# Reading an antibody interface with ErpA, swap by swap

ErpA is an iron-sulfur cluster insertion protein, here from Clostridiaceae, and the sequence may cover just one domain of it. Its binding site in this design combines helices, strands and the loops beside them.

Target sequence: MDKIIISEEAYKEFKEFLDENEVDNYSIRVNLAGFGCSGPAFNISVDDAKEGDITQKVNDIVFVVEEKLVDEFGGFKLLSTEENEGRGLSLKPIIESESGGCGSCGGGCH

Starting antibody Fv: VH: QVQLKQSGPGLVQPSQSLSITCTVSGFSLTNYQVHWVRQSPGKGLEWLGVINLGGKTLYNTPFTSRLSINKDNSKSQVFFKMNSLQSNDTAIYYCARPEEVLSKGFAYWGQGTLVTVSA VL: DILLTQSPVILSVSPGERVSFSCRASQSVSVYLHWYQQRTNGSPRLLIKYAKVLQSGIPSRFSGSGSGTDFTLSINSVESEDIADYYCQQTKSGLTTFGAGTKLELK

Predicted structure:
Amino acid sequence: MDKIIISEEAYKEFKEFLDENEVDNYSIRVNLAGFGCSGPAFNISVDDAKEGDITQKVNDIVFVVEEKLVDEFGGFKLLSTEENEGRGLSLKPIIESESGGCGSCGGGCH
Amino acid sequence: QVQLKQSGPGLVQPSQSLSITCTVSGFSLTNYQVHWVRQSPGKGLEWLGVINLGGKTLYNTPFTSRLSINKDNSKSQVFFKMNSLQSNDTAIYYCARPEEVLSKGFAYWGQGTLVTVSA
Amino acid sequence: DILLTQSPVILSVSPGERVSFSCRASQSVSVYLHWYQQRTNGSPRLLIKYAKVLQSGIPSRFSGSGSGTDFTLSINSVESEDIADYYCQQTKSGLTTFGAGTKLELK
């Protein structure tokens, strides 16, 4: 049932992010923003649930995700900086795809 | 591709206002915050402020009384305005964006706008 | 404000040498420390994020280390295109700050 995996530490860090950005509507949509060197990239927006969305409440936050994205990625995990091995707060798919579209991170993505 | 393009250089009289437009492409201003940084001989790189996804702002303390950042999401434009310029405000002004919405550090930078405050 | 002190002010090296840049924070910034390169007439270029993570497109000769208050950027074999100013930035605080920079030049 849980399509968003989030620890207490990650929730606190994400809440700080929302507060710093003065987001005061906690209906948070996860979107596919594209593909980069590390695979799919996701972003967030403030949006209400619509027909065809999966919702999950975590404390005072309601995460909203299109069902198609849950089917493709199995759901999402929100990692704190520490959980992400010091790489910062991050939103990642549960089902990880193979390599991204760049092929070589040493050459840059253009 | 992500791009941030700034309006051209400016010559500003003392005590006048500076306005710079940062036009973005390859992303939506509803999904990413945009930061402003300047670089001067006297103070080096100095963070000025940010406008967030929802249009709220946070300004560095010395600038709170004279800095105004706004945006128009539909035009993909961020507007930087600073009042009461002095000679030590001569600098290159940049807009910048993180790599991903939740990440820190600035992966994308505008080309910079040289602003000279005449003596 | 969190103060970042970079040392030395200038590094003079020959091509092929290993070089290290220091950044020290006035209080712990954990891993929220990023490194930038700026060439003459260029915008800053993100090299290293979160102290140690190489940014996409940056040559593997660049590396970063440290956490807390003491951070190091290293180039294991300097090339002529590495001649630039190097800056650290902390983002632990919502009022992010930069170091004053270290200039890398060729002997």
């Amino acid at each position: 049932m849980d399509k968003i995996i989030i620890s207490e530490e990650a929730y606190k860090e994400f809440k700080e992010f929302l507060d710093e950005n003065e987001v005061d509507n906690y209906s948070i949509r996860v979107n596919l923003a594209g593909f980069g060197c590390s695979g799919p990239a996701f972003n967030i927006s403030v949006d209400d649930a619509k027909e065809g969305d999966i919702t999950q409440k975590v404390n005072d936050i309601v995460f909203v995700v299109e069902e198609k994205l849950v089917d493709e990625f199995g759901g999402f995990k929100l990692l704190s900086t520490e959980e992400n091995e010091g790489r910062g707060l991050s939103l990642k798919p549960i089902i990880e795809s193979e390599s991204g579209g760049c092929g070589s991170c040493g050459g840059g993505c253009h | 591709q992500v791009q941030l393009k700034q309006s051209g250089p400016g010559l500003v009289q003392p005590s006048q206002s500076l306005s710079i437009t940062c036009t973005v492409s390859g992303f939506s201003l509803t999904n990413y915050q945009v930061h402003w940084v300047r670089q001067s001989p006297g103070k080096g790189l100095e963070w000025l402020g940010v406008i967030n996804l929802g249009g709220k702002t946070l300004y560095n303390t010395p600038f709170t009384s004279r800095l105004s950042i706004n945006k128009d999401n539909s035009k993909s434009q961020v507007f930087f305005k600073m009042n009461s310029l002095q000679s030590n405000d001569t600098a290159i002004y940049y807009c910048a964006r993180p790599e991903e919405v939740l990440s820190k550090g600035f992966a994308y930078w505008g080309q910079g706008t040289l602003v000279t405050v005449s003596a | 404000d969190i103060l970042l002190t970079q040392s030395p002010v200038i590094l003079s090296v020959s091509p092929g040498e290993r070089v290290s840049f220091s950044c020290r924070a006035s209080q712990s910034v954990s891993v929220y420390l990023h490194w930038y390169q700026q060439r003459t007439n260029g915008s800053p270029r993100l090299l290293i994020k979160y102290a140690k993570v190489l940014q996409s497109g940056i040559p593997s000769r660049f590396s970063g280390s440290g956490s807390g208050t003491d951070f190091t950027l290293s180039i294991n074999s300097v090339e002529s295109e590495d001649i630039a100013d190097y800056y650290c930035q902390q983002t632990k605080s919502g009022l992010t700050t930069f170091g004053a920079g270290t200039k890398l030049e060729l002997k």

H: and L: mark the antibody's heavy and light chains, each numbered sequentially, and residues without a prefix belong to ErpA. The starting antibody reaches a helix carrying Glu13, Phe14, Phe17, Glu20 and Asn21, a strand carrying Asn43 and Ile44, and Thr81 and the stretch from Arg87 to Ser90.

Nothing here was measured: every structure and outcome is a computer prediction. Each candidate is built on and compared with the reference, the best design so far.

## H:Asn31Tyr/H:Leu53Trp

Q: H:Asn31 rests against Asn43, and H:Leu53 against Ile44. What happens when both become aromatic?

A: The modelled interface improves, and this candidate becomes the reference. H:Tyr31 adds Asn31 and Ala33 to its neighbours, while H:Trp53 spans Phe17, Asn21 and Ile44. The broad rings probably bury more surface, though either swap could be responsible.

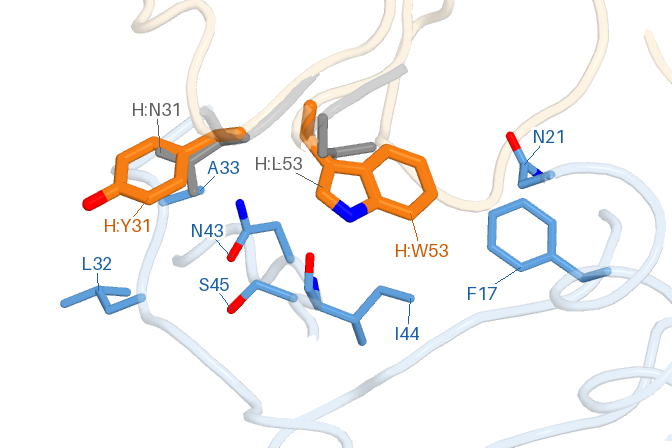
H:Asn31Tyr/H:Leu53Trp near Phe17, Asn43 and Ile44, with the old binder overlaid on the new pose, old side chains gray, new ones orange and target residues blue. Dashes in these pictures mark polar contacts in a single prediction; a bond that most other predictions lack is treated as absent in the text.

## H:Thr30Leu/H:Tyr31Gln/H:Trp53His/L:Val31Thr

Q: H:Thr30 has no stable partner, L:Val31 grazes Thr81, and H:Tyr31 and H:Trp53 hold the contacts just described. How does swapping all four play out?

A: The predicted effect is strongly negative. The antibody cannot be placed reliably, leaving no contacts to interpret. Trading both large rings for smaller polar groups is one possible cause.

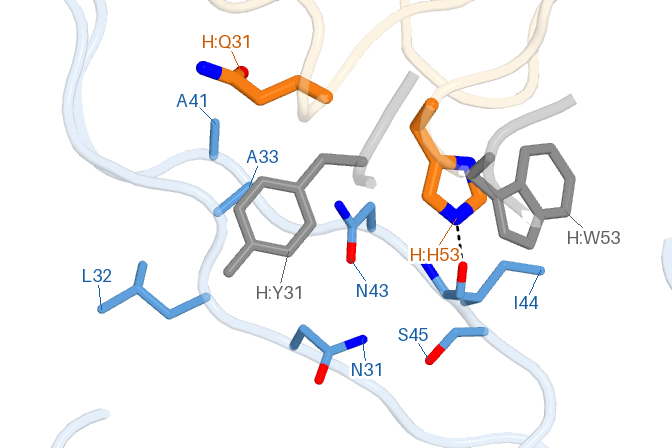
H:Tyr31Gln/H:Trp53His beside Asn31, Asn43 and Ile44.

## H:Tyr31Phe/H:Tyr32Glu/H:Gln33Leu/H:Thr57Asp

Q: H:Tyr31 contacts Asn31, Ala33 and Asn43, H:Tyr32 brushes Ala33 and Ala41, H:Gln33 has no regular partner, and H:Thr57 skims Glu22. What does this set do?

A: The candidate is predicted to bind more tightly, and all four swaps carry forward. H:Phe31 keeps Asn31 and Asn43, H:Glu32 hydrogen-bonds to Asn43, H:Leu33 brushes Asn21, and H:Asp57 makes no lasting contact. H:Lys56 trades a salt bridge with Asp24 for one with Glu22, and H:Trp53 reaches Val23. The new polar pairings may contribute.

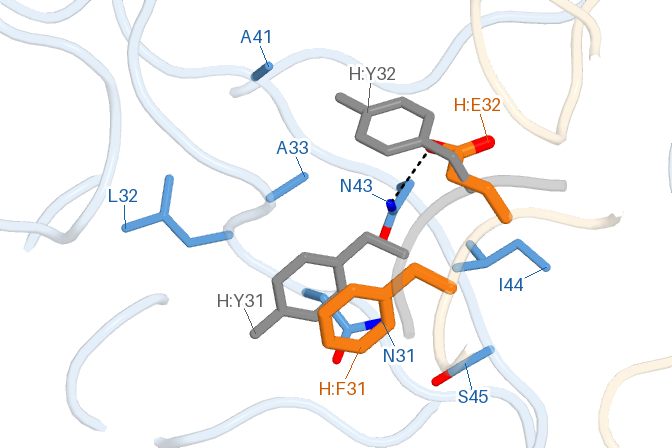
H:Tyr31Phe/H:Tyr32Glu beside Asn31, Ala33 and Asn43.

## H:Trp53Thr/H:Val101Tyr

Q: H:Trp53 now covers Phe17, Val23, Ile44, Ser45 and Val46, while H:Val101 only grazes Phe17, Asn43 and Ile44. What if the first shrinks and the second grows?

A: The modelled interface deteriorates sharply. H:Tyr101 presses against its three neighbours, but H:Thr53 merely brushes Ile44 and Ser45. The added ring apparently cannot replace tryptophan's coverage of the greasy patch between helix and strand.

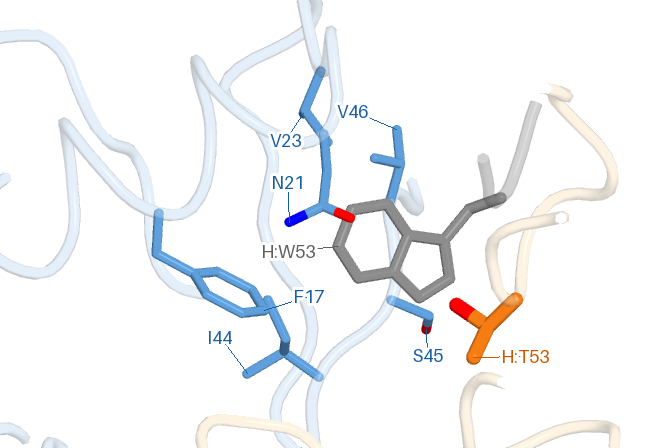
H:Trp53Thr with Phe17, Val23, Ile44 and Val46.

## H:Phe31Met/H:Leu33Ser

Q: H:Phe31 lies against Asn31 and Asn43, and H:Leu33 lightly touches Asn21. How do methionine and serine compare?

A: The predicted effect is negative. Both new residues keep the same partners, so the contacts do not explain the decline. A flexible methionine might fit less snugly than a flat ring.

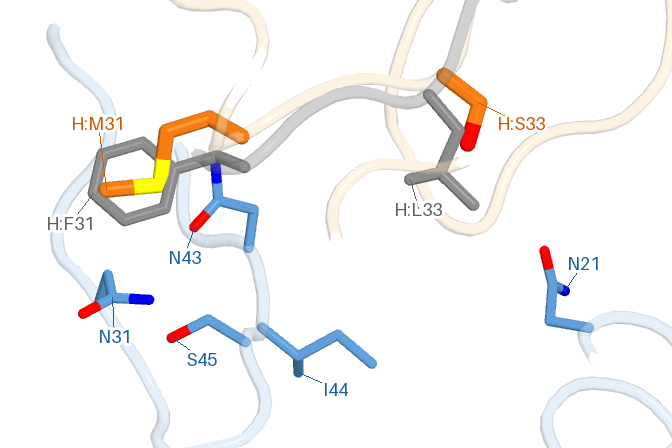
H:Phe31Met/H:Leu33Ser near Asn21, Asn31 and Asn43.

## H:Trp53Leu/H:Leu58Tyr

Q: H:Trp53 bridges helix and strand, and H:Leu58 leans on Asn21 and Glu22. What comes of restoring the original H:Leu53 while enlarging H:Leu58?

A: This candidate is predicted to bind far more weakly, with no dependable binding geometry. The starting design accommodated H:Leu53, so the loss of tryptophan may be only part of the story, with H:Tyr58 also contributing.

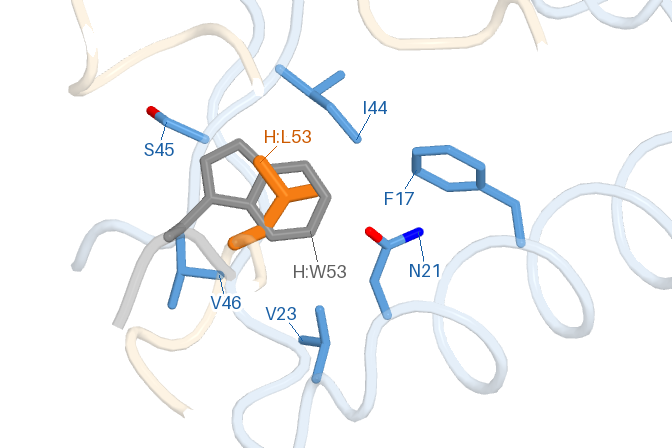
H:Trp53Leu with Phe17, Val23 and Ile44.

## H:Phe31Leu/H:Asn52Asp

Q: H:Phe31 contacts Asn31 and Asn43, and H:Asn52 hydrogen-bonds to the backbone of Asn21. What do leucine and aspartate bring?

A: The modelled interface deteriorates badly. H:Leu31 touches Asn31 and Ala33 and bonds to Asn43 through its backbone, but H:Asp52 has no stable partner, and H:Trp53 loses Phe17 and Val23. Aspartate lacks asparagine's hydrogen-bond donor and brings negative charge toward an acidic region, which could unsettle the loop.

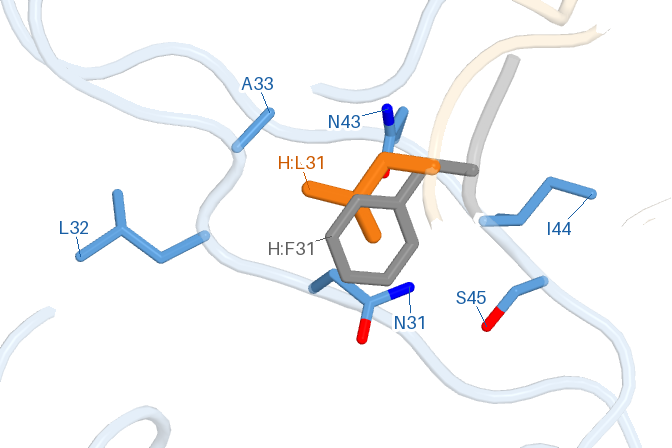
H:Phe31Leu beside Asn31, Ala33 and Asn43.

## H:Thr30Leu/H:Asn52Gly

Q: H:Thr30 just reaches Ser45, and H:Asn52 bonds to Asn21's backbone. What follows when the first turns hydrophobic and the second loses its side chain?

A: The predicted effect is large and negative. Neither new residue holds a contact. Glycine, like aspartate, forfeits the bond to Asn21, suggesting that this bond matters, although H:Leu30 may share the blame.

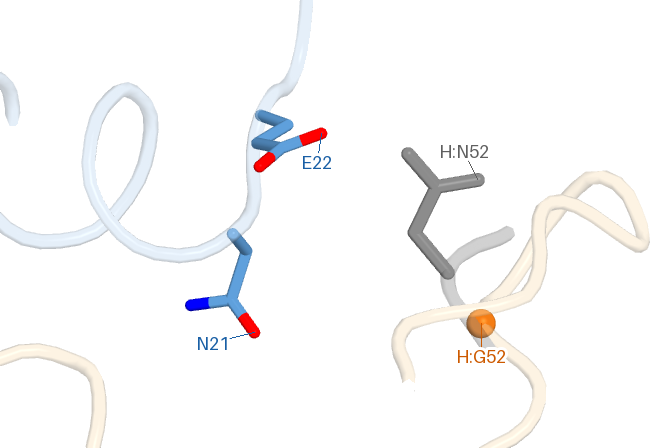
H:Asn52Gly next to Asn21 and Glu22.

## H:Leu33Tyr/L:Ser93Leu

Q: H:Leu33 skims Asn21, and L:Ser93 skims Glu20. What do larger side chains do here?

A: The antibody is predicted to bind more weakly. H:Tyr33 only brushes Ile44 and Ser45, and L:Leu93 still hardly meets Glu20. H:Phe31 and H:Trp53 gain contacts while H:Leu102 loses Phe14, so the extra bulk may shift the fit without tightening it.

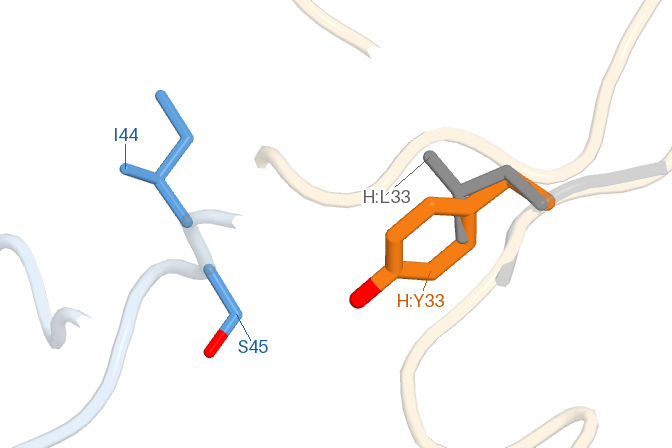
H:Leu33Tyr near Ile44 and Ser45, with the old binder overlaid on the new pose.

## H:Trp53Tyr/H:Leu102Met

Q: H:Trp53 covers the patch around Phe17 and Ile44, and H:Leu102 nestles against Phe14, Phe17, Leu89 and Ser90. How do these conservative swaps fare?

A: The predicted effect is roughly neutral, and the reference stays. H:Tyr53 contacts just Phe17 and Asn21, whereas H:Met102 adds Ile44, Leu78 and Leu91. The salt bridge from H:Lys104 to Glu20 and the hydrogen bond from L:Tyr32 to Thr81 disappear. Gains and losses plausibly cancel.

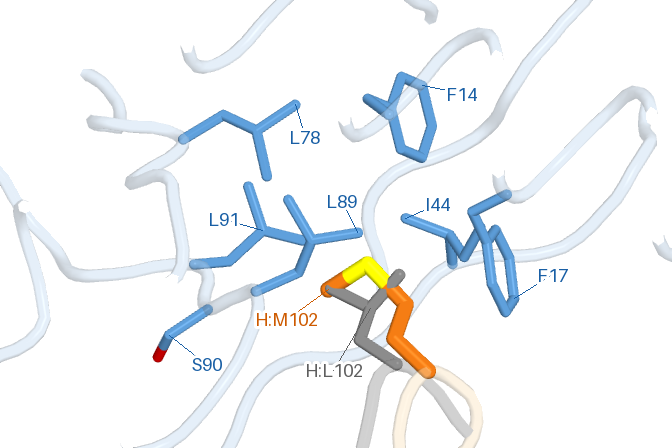
H:Leu102Met among Phe14, Phe17, Leu78, Leu89 and Leu91.

## H:Phe31Asp/H:Trp53Val/H:Leu102Thr/L:Tyr32Arg

Q: H:Phe31 sits on Asn31 and Asn43, H:Trp53 and H:Leu102 share Phe17, and L:Tyr32 hydrogen-bonds to Glu13 and Thr81. What is the effect of replacing them together?

A: The modelled interface deteriorates severely, and no convincing placement emerges. Much of the antibody's nonpolar contact surface goes at once, a likely cause that cannot be pinned on one position.

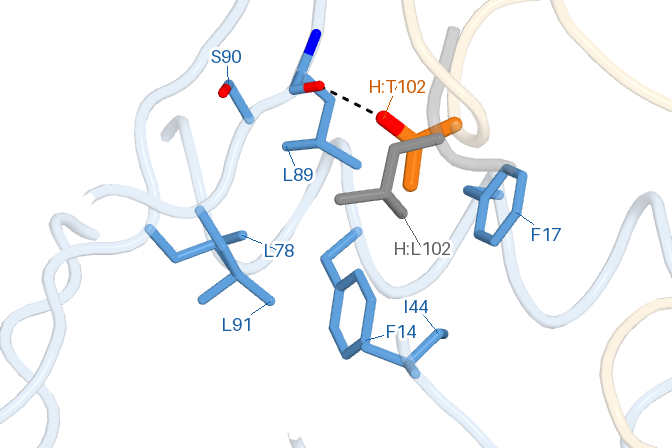
H:Leu102Thr with Phe14, Phe17, Leu89 and Leu91.

## L:Tyr32Gly/L:Tyr50Pro

Q: L:Tyr32 engages Glu13 and Thr81, while L:Tyr50 lies along Arg87 and Gly88. What happens with glycine and proline in their places?

A: Binding is predicted to be much weaker. L:Gly32 makes no consistent contact, and L:Pro50 meets only Gly86. With both swaps in the light chain, its tyrosines appear to supply real support, though glycine and proline could also reshape the loops.

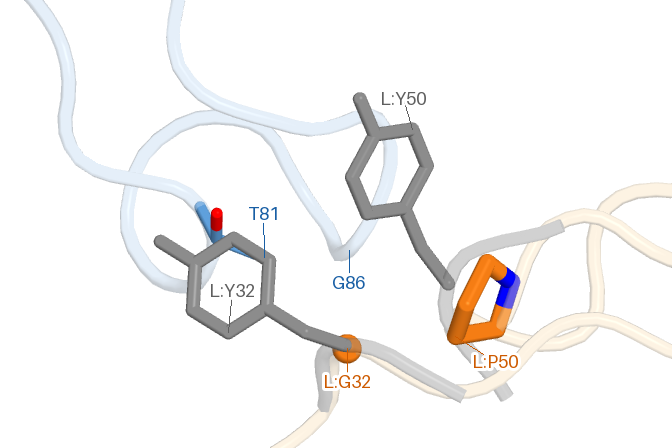
L:Tyr32Gly/L:Tyr50Pro near Thr81 and Gly86, with the old binder overlaid on the new pose.

## H:Asp57Thr/H:Leu102Tyr

Q: H:Asp57 has no fixed partner, and H:Leu102 contacts Phe14, Phe17, Leu89 and Ser90. How does the original threonine do alongside a tyrosine?

A: The predicted effect is positive, making this the new reference. H:Thr57 grazes Glu22. H:Tyr102 fits against Phe17, Leu89 and Leu91 and hydrogen-bonds to Leu91's backbone, while H:Val101 settles onto Phe17 and Asn43, and H:Asn52 gains a bond to Glu22's backbone. Tyrosine may suit this pocket by pairing a nonpolar ring with a hydroxyl, but removing a negative charge near Glu22 could help too.

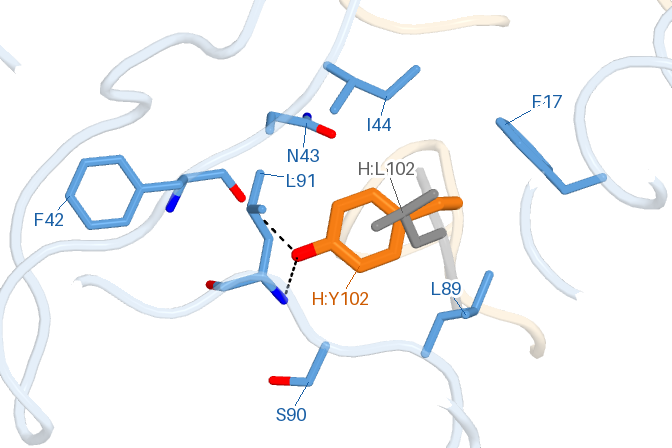
H:Leu102Tyr among Phe17, Leu89 and Leu91.

## H:Val101Leu/H:Tyr102Arg

Q: H:Val101 contacts Phe17, Asn43 and Ile44, with a backbone hydrogen bond to Asn43, and H:Tyr102 occupies the neighbouring pocket. What do leucine and arginine make of these sites?

A: The modelled interface deteriorates greatly. H:Leu101 touches Phe17, Ile44 and Leu89 but loses Asn43. H:Arg102 reaches Phe17, Gly88 and Leu89, bonding to Leu89's backbone instead of Leu91's, and H:Lys104 loses its salt bridge. A charged group probably sits poorly among these hydrophobic side chains.

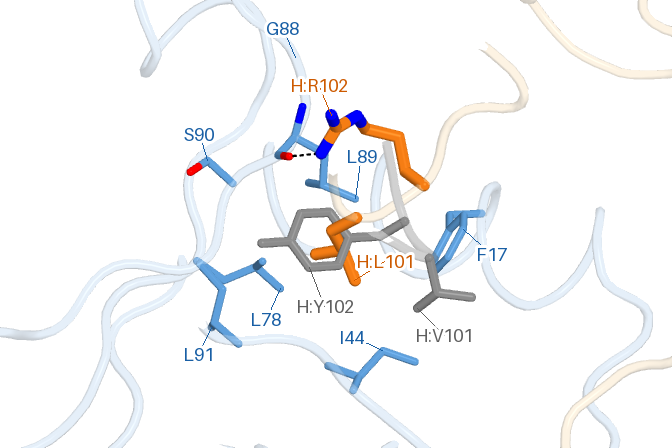
H:Val101Leu/H:Tyr102Arg with Phe17, Ile44, Leu89 and Leu91.

## H:Phe31Gly/H:Leu33Phe/H:Tyr102Lys/L:Val31Leu

Q: H:Phe31 rests on Asn31, H:Leu33 on Asn21, and H:Tyr102 on Phe17, Leu89 and Leu91, while L:Val31 brushes Thr81 and Gly86. Where does this combination lead?

A: The predicted effect is heavily negative, and the antibody's position becomes uncertain. Lysine again brings charge to the nonpolar pocket, though the other swaps could contribute.

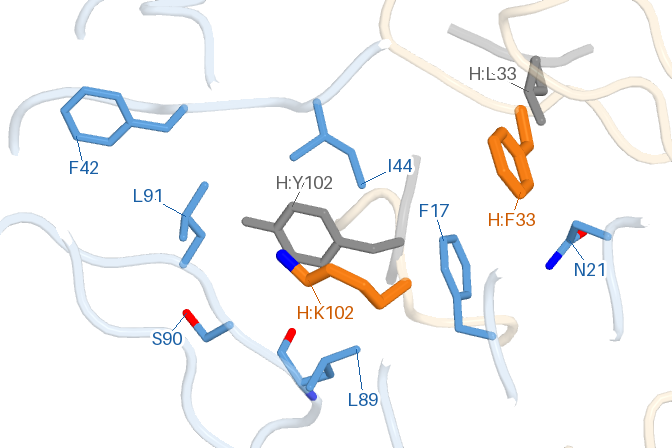
H:Leu33Phe/H:Tyr102Lys near Phe17, Asn21, Leu89 and Leu91.

## H:Val101Leu/L:Tyr32Arg

Q: H:Val101 fits against Phe17, Asn43 and Ile44, and L:Tyr32 bonds to Glu13 and Thr81. How does this pairing behave with H:Tyr102 in place?

A: It is predicted to bind far more weakly, and yields no trustworthy complex. Arginine could in principle pair with Glu13, but it may miss tyrosine's packing on Thr81, or leucine may crowd the strand.

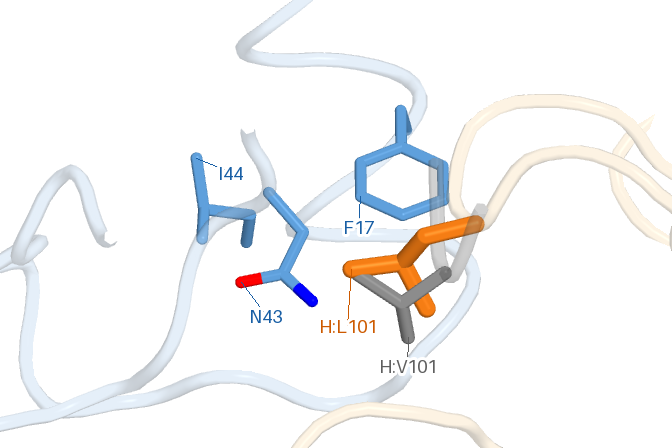
H:Val101Leu beside Phe17, Asn43 and Ile44.

## The overall best design

The best design is the reference established by H:Asp57Thr/H:Leu102Tyr. It differs from the start by H:Asn31Phe/H:Tyr32Glu/H:Gln33Leu/H:Leu53Trp/H:Leu102Tyr and is predicted to bind far more tightly, with a confidently modelled interface.

Its sequence: VH: QVQLKQSGPGLVQPSQSLSITCTVSGFSLTFELVHWVRQSPGKGLEWLGVINWGGKTLYNTPFTSRLSINKDNSKSQVFFKMNSLQSNDTAIYYCARPEEVYSKGFAYWGQGTLVTVSA VL: DILLTQSPVILSVSPGERVSFSCRASQSVSVYLHWYQQRTNGSPRLLIKYAKVLQSGIPSRFSGSGSGTDFTLSINSVESEDIADYYCQQTKSGLTTFGAGTKLELK

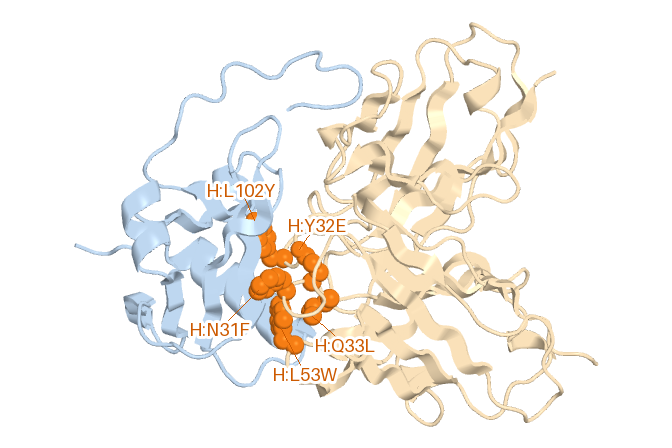
The whole complex, with ErpA pale blue, the antibody pale orange and side chains that differ from the start as orange spheres.

## What ErpA wants from a binder

No swap was tested alone, so these preferences are inferred from combinations. The predictions favor covering the hydrophobic surface around Phe17 from both sides. H:Trp53 extends toward Val23, Ile44 and Val46, while H:Tyr102 meets Leu89 and Leu91 and adds a hydrogen bond to the target's backbone. Tyrosine at H:53 with methionine at H:102 is tolerated. Between the two, the compact H:Val101 fits against Asn43 and Ile44.

Around that core, they favor an aromatic ring at H:31, leucine at H:33 and well-matched polar partners: H:Glu32 for Asn43, H:Asn52 for the backbone of Asn21 and Glu22, H:Lys56 for Glu22 and H:Lys104 for Glu20. The light chain contributes L:Tyr32 at Glu13 and Thr81, and L:Tyr50 along Arg87 and Gly88.

The predictions argue against smaller, nonaromatic residues at H:53, positive charge at H:102, extra bulk at H:101, and giving up H:Asn52 or the two light-chain tyrosines.